User: The target is the DUF2591 domain-containing protein from Ruminococcus.

Target sequence: MLDTIRKLIDDMSKEYGEDFIWWDSSAFGFSSESIARFVNELKIELGPDDPFAADEIIMAAKCDANDDVLFYSPKLSELRIYHLTWSHCREKEGFPTCVRFESAESAATYIKQNFEEDYL

Starting minibinder: MKKQYRDVIERLKSKMSGEEVIEYLFLKVEFYRYLVEFVKGLSKRQRKKYRLRKRYYSMLLYYALQEQ

The two are predicted to dock like this:
């Protein structure tokens, strides 16, 4: 799932060139410290009791255009785009908001459609 | 309006007044405009990122003004 979504994002980056807005976190310029900062921020905002934050979370990709980050949960076999608030604190119920995906293909379709509608 | 933009605006409105939301979004647009137009030494990726962020906050400002 993780390798598949990263490949699909990389393929879209090749297709759309420099106009594309998503970056595979394994491919370019993401230090381990930066990746940890995104993962830790999500865990803080969700709080310790949230099932998505309870186990390992992997940062898969980052949108440069906004505060959206694509995360993967190996335990849940689930991808989510979270809109981070950067409040550095546990958010109230309903935040950070997310879009959930049970497959790499559905996540890639969403990313492609959103990009074509808003950024082309 | 996409749910993503509505959710951001709704969160801001829970923290501040509608007028304060407009001022906040305007300042964000101006901040990223400044980075794009006046800061030297930006990499190609950094300049694109800030241009995209300016566009993002401009869209939020537009939608927030329509809801007043």
């Amino acid at each position: 799932m993780l390798d598949t979504i990263r490949k699909l994002i990389d393929d879209m980056s090749k297709e759309y060139g420099e106009d594309f807005i998503w970056w595979d976190s394994s491919a370019f310029g993401f230090s381990s410290e930066s990746i940890a900062r995104f993962v830790n921020e999500l865990k803080i905002e969700l709080g310790p009791d949230d099932p998505f934050a309870a186990d390992e979370i992997i940062m898969a990709a980052k949108c440069d255009a906004n505060d959206d980050v694509l995360f993967y949960s190996p335990k849940l076999s689930e991808l989510r785009i979270y809109h981070l608030t950067w409040s550095h604190c546990r958010e109230k119920e309903g935040f950070p908001t997310c879009v959930r995906f049970e497959s790499a293909e559905s996540a890639a379709t969403y990313i492609k459609q959103n990009f074509e509608e808003d950024y082309l | 309006m996409k749910k993503q933009y509505r959710d951001v605006i709704e969160r801001l409105k829970s923290k501040m007044s509608g007028e304060e939301v407009i001022e906040y979004l305007f300042l964000k647009v101006e901040f990223y405009r400044y980075l794009v137009e006046f800061v030297k030494g930006l990499s190609k990726r950094q300049r694109k990122k800030y241009r995209l962020r300016k566009r993002y906050y401009s869209m939020l400002l537009y939608y927030a003004l329509q809801e007043q």

Expert: All structures here are computed rather than measured, so every effect on binding is a prediction.

User: What does the first trial, R51K+L52A in the binder, do?

Expert: Predicted binding is greatly improved, and this becomes the running best. Both positions lie in helix 3, where neither R51 nor K51 keeps a hold on the target. L52 rests against the target's I21, A65 and Y119, whereas alanine meets only A65. The binder's K48 also trades contact with the target's F20 backbone for a salt bridge to D19. A smaller residue may let the helix settle better, though this trial cannot separate the swaps.

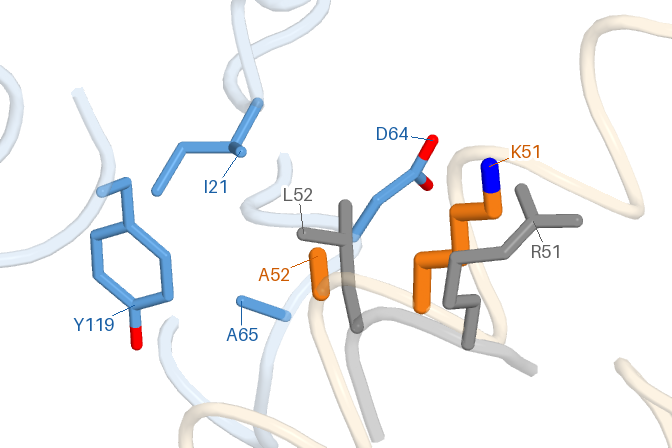
R51K+L52A near the target's I21, D64, A65 and Y119, with old side chains gray, new ones orange and target residues blue. Each close-up shows one of several predicted models, with close polar atoms joined by dashes; the text follows the consensus of the predictions, so the two can differ.

User: What about R45E+R55K, also in helix 3?

Expert: This comes out far behind in the prediction, with no reliable placement of the binder. In the running best, R45 lies against the target's W23 and pairs with D64, while R55 touches Y119 and hydrogen-bonds to the D118 backbone. Glutamate would face a like charge, and lysine lacks arginine's broad hydrogen-bonding tip. Either could contribute.

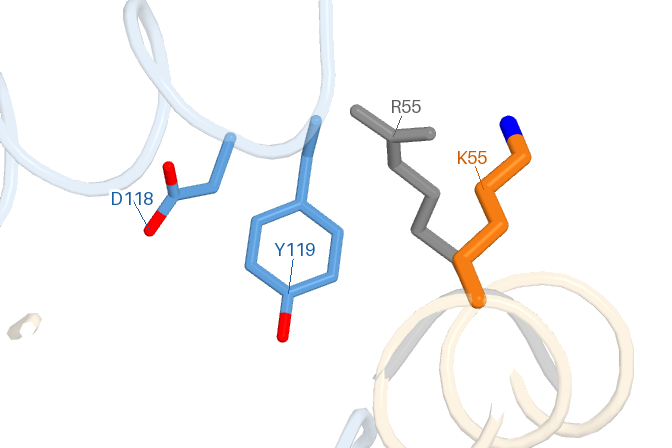
R55K near the target's D118 and Y119, with the variant laid onto the earlier design's pose.

User: And Y5V in helix 1?

Expert: Predicted affinity is much lower. The binder's Y5 leans on the target's D118 and hydrogen-bonds to it, while valine, short and without a hydroxyl, makes no lasting contact. The binder also loses its K48 bridge to D19 and its M59 contact with Y119, so tyrosine may help steady the wider interface.

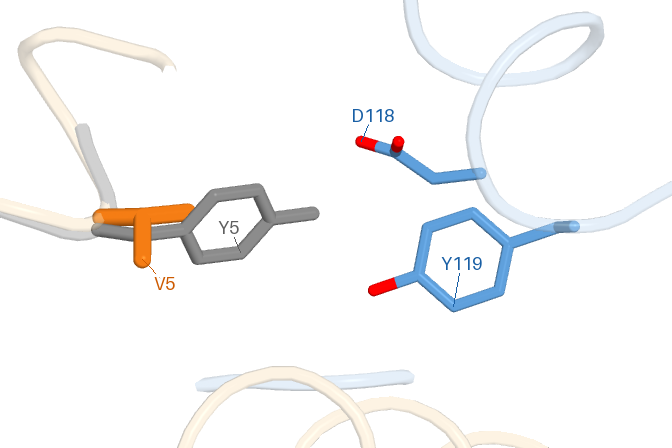
Y5V beside the target's D118 and Y119.

User: How does D7I+Y56I fare?

Expert: The pair is predicted to be severely damaging, and no trustworthy pose emerges. Before the swaps, D7 in helix 1 touches the target's T97, and Y56 in helix 3 rests on its N66. Isoleucine may suit these polar neighbors poorly, but the blame cannot be assigned to one swap.

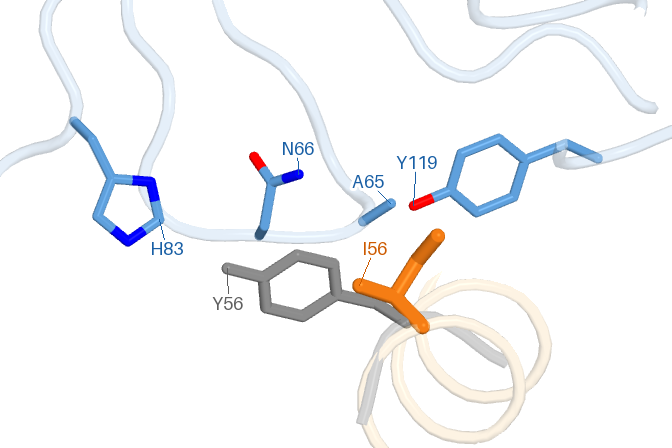
Y56I near the target's A65, N66, H83 and Y119, with the variant superposed on the earlier pose.

User: What happens with R11F+R45E?

Expert: Predicted binding is sharply reduced, again without a dependable pose. R11, in helix 1, lies against the target's T85 and F95 and forms a salt bridge with E91. The swaps remove that positive charge and reverse the one facing the target's D64. R45E is common to this trial and the second, which casts suspicion on it without isolating it.

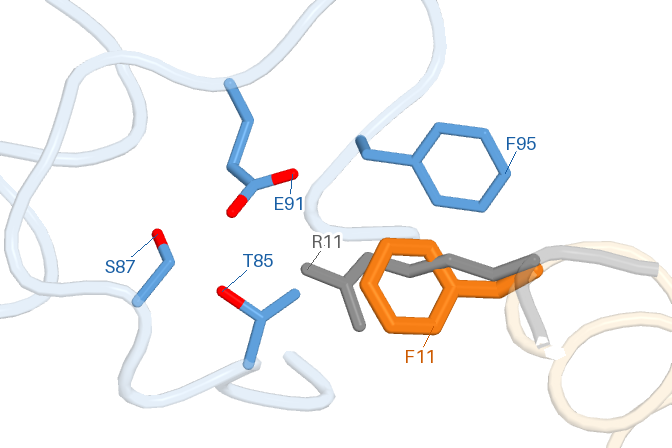
R11F near the target's T85, S87, E91 and F95, with the variant placed in the earlier pose.

User: And R11Y alone?

Expert: It comes out ahead in the prediction and joins R51K+L52A in the running best. Tyrosine keeps the contacts with the target's T85 and F95, lies against E91 and replaces the salt bridge with a hydrogen bond. A ring with a polar tip seems to suit this partly hydrophobic, partly acidic patch. Elsewhere, the binder's A52 now reaches Y119, while its K44 loses the bridge to E18.

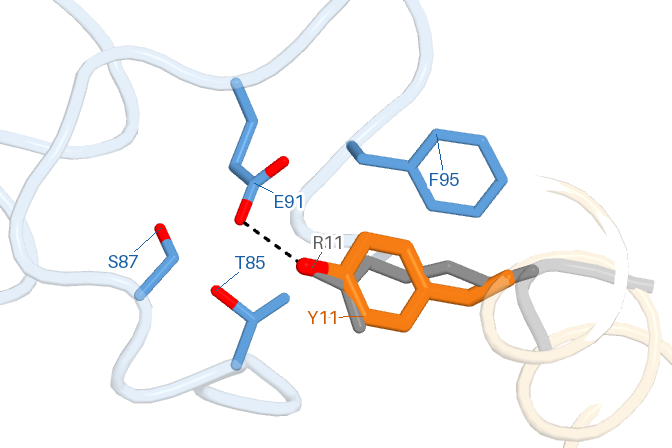
R11Y among the target's T85, S87, E91 and F95.

User: What does R53Q do in helix 3?

Expert: Predicted binding is about unchanged, so R53 stays. Arginine touches the target's A65 and hydrogen-bonds to the backbone of D64 and N66, but sits near the positive K62. Glutamine keeps the A65 and D64 contacts, shedding both the charge conflict and the N66 bond. Those effects may cancel.

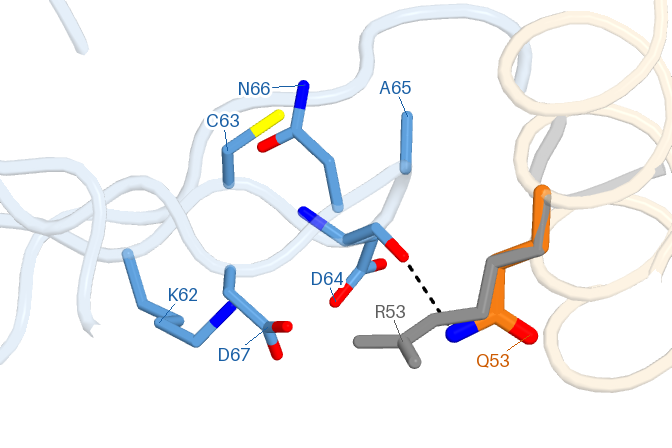
R53Q beside the target's stretch from K62 to D67.

User: What if A52L restores the leucine?

Expert: Predicted affinity is lower, and alanine is kept. Leucine adds the target's I21 to alanine's contacts with A65 and Y119. However, the binder's K48 loses its bridge to D19, and its Y5 and M59 no longer rest against D118. Extra bulk may shift the helix at its neighbors' expense, which supports L52A as a contributor in the first trial.

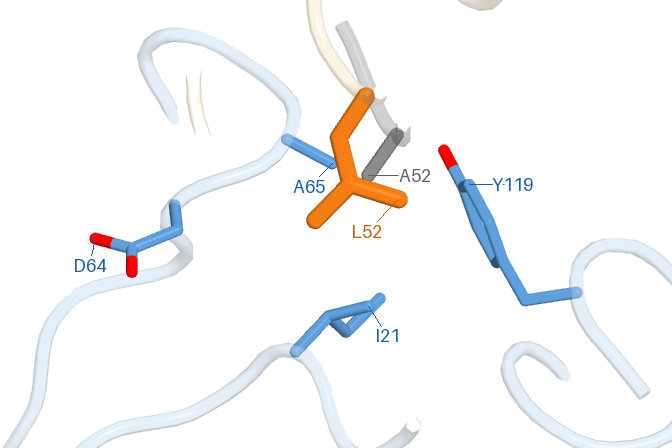
A52L near the target's I21, D64, A65 and Y119.

User: How about K2T+A52Y?

Expert: These swaps fall far behind in the prediction. K2, in the binder's opening loop, hydrogen-bonds to the target's N114 and forms salt bridges with E117 and D118, all of which threonine loses. Y52 reaches beyond A65 and Y119 to I21 and D19, bonding to the D19 backbone, yet the binder's K48 loses its D19 bridge. Both lost charge and added bulk are plausible causes.

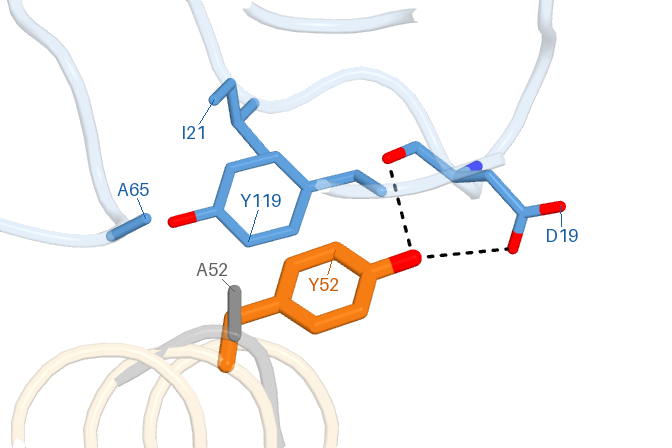
A52Y against the target's D19, I21, A65 and Y119.

User: And E67M, at the end of helix 3?

Expert: It is predicted to be tolerated, with no clear gain, and is not carried forward. Neither side chain makes sustained contact with the target, which probably explains why removing the charge matters so little.

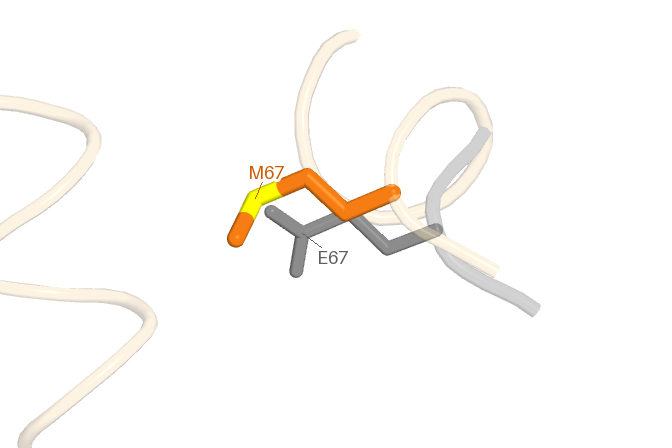
E67M, with no target residue close enough to be drawn.

User: What comes of Y11F+K49R?

Expert: Predicted binding is reduced. Phenylalanine still meets the target's T85, E91 and F95, but has no hydroxyl to bond with E91. In helix 3, R49 touches the target's D64 just as K49 does. The missing hydrogen bond is the likelier cause, although the swaps come together.

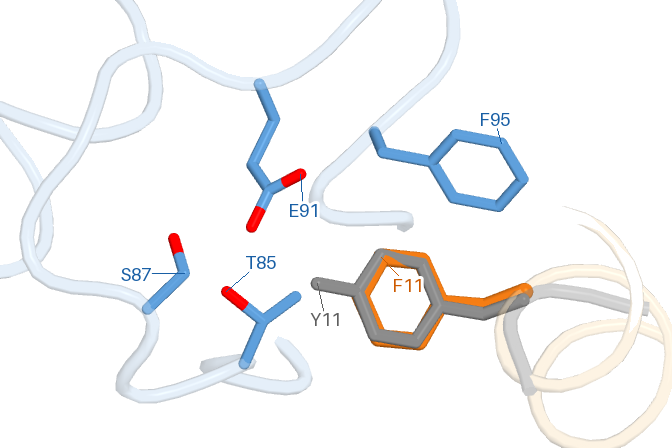
Y11F among the target's T85, S87, E91 and F95.

User: What about K2N+K49P?

Expert: Predicted affinity drops steeply. Asparagine only grazes the target's N114 and loses lysine's bridges to E117 and D118. P49 still touches the target's D64, but proline lacks the backbone NH that supports a helix. One turn away, the binder's R45 loses W23 and D64, and K48 loses its D19 bridge. Helix distortion, the missing charge or both could be responsible.

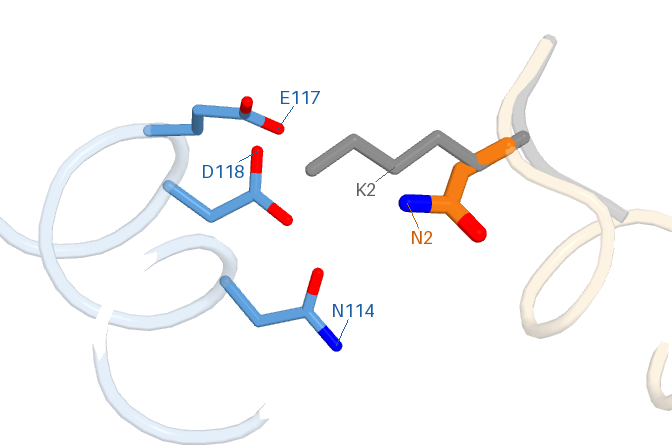
K2N near the target's N114, E117 and D118.

User: How does A52W do?

Expert: It comes out behind in the prediction. Tryptophan keeps alanine's contacts with the target's A65 and Y119 and adds D19 and I21. No steady contact is lost elsewhere, so the contacts alone do not explain the result. Together with leucine, it suggests that this site prefers a small side chain.

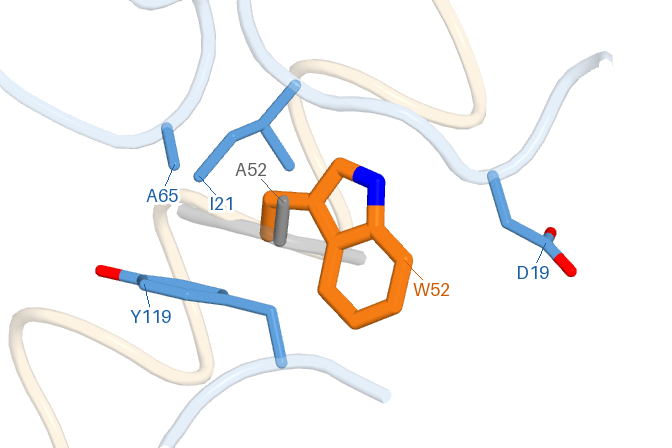
A52W against the target's D19, I21, A65 and Y119.

User: And D7M?

Expert: Predicted affinity is essentially the same, so D7 remains. Methionine keeps the contact with the target's T97 and extends to F95, without evident benefit. Aspartate's charge seems dispensable, which points tentatively to Y56I in the fourth trial, though isoleucine at position 7 may behave differently.

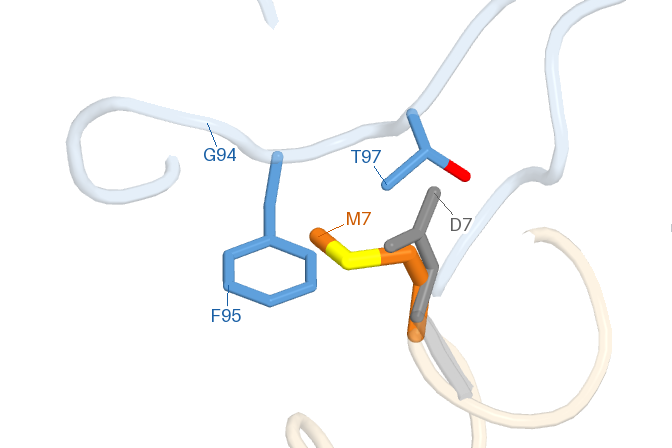
D7M near the target's G94, F95 and T97.

User: What does Y63D do?

Expert: The prediction shows no real change, and the running best stands. Neither residue at this helix 3 position engages the target consistently, which may be why such different chemistry is accepted. The binder's K2 settles against the target's D118, to no clear advantage.

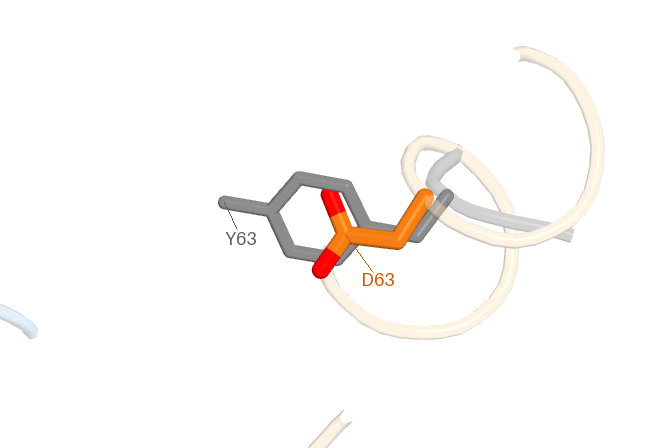
Y63D, with no target residue near enough to show.

User: And K44N+K49R?

Expert: The pair is predicted to be tolerated, but offers no gain and is not kept. In helix 3, both K44 and N44 merely brush the target's E18, and R49 preserves the contact with D64. Since K49R appears harmless here, the loss with Y11F+K49R more probably reflects the missing hydroxyl.

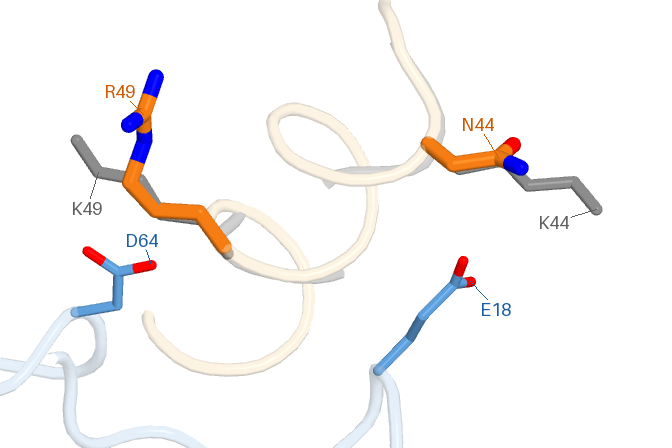
K44N+K49R near the target's E18 and D64.

User: Which design is best overall?

Expert: The one carrying R11Y+R51K+L52A. Its predicted binding is greatly improved over the start, and its interface is modeled with confidence.

Final sequence: MKKQYRDVIEYLKSKMSGEEVIEYLFLKVEFYRYLVEFVKGLSKRQRKKYKARKRYYSMLLYYALQEQ

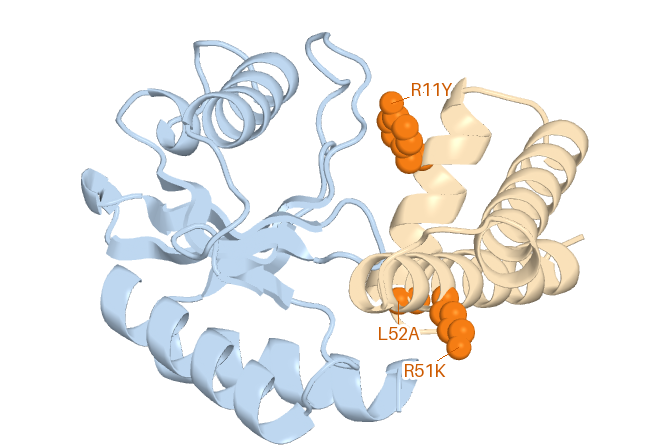
The whole final complex, with the target pale blue, the binder pale orange and side chains that differ from the start as orange spheres.

User: What does this target want from a binder?

Expert: The predictions favor tyrosine at binder positions 5 and 11, each offering a ring and a hydroxyl, to the target's D118 and its T85, E91 and F95 patch respectively. They favor a small residue at 52, against the target's A65 and Y119.

They also favor positive side chains facing the acidic surface: K2 at the target's E117 and D118, R45 at D64 and W23, and K48 at E18 and D19. The binder's R55 and M59 cover the target's D118 and Y119, and Y56 meets N66. Support for these is less direct, since they change only in pairs or not at all. Binder positions 7, 44, 53, 63 and 67 each accept at least one substitute, and 49 appears to accept arginine.

The predictions argue against bulk at 52 and valine at 5 and, less conclusively, against dropping the hydroxyl at 11, the charge at 2 or the ring at 56, or placing glutamate at 45 or proline at 49.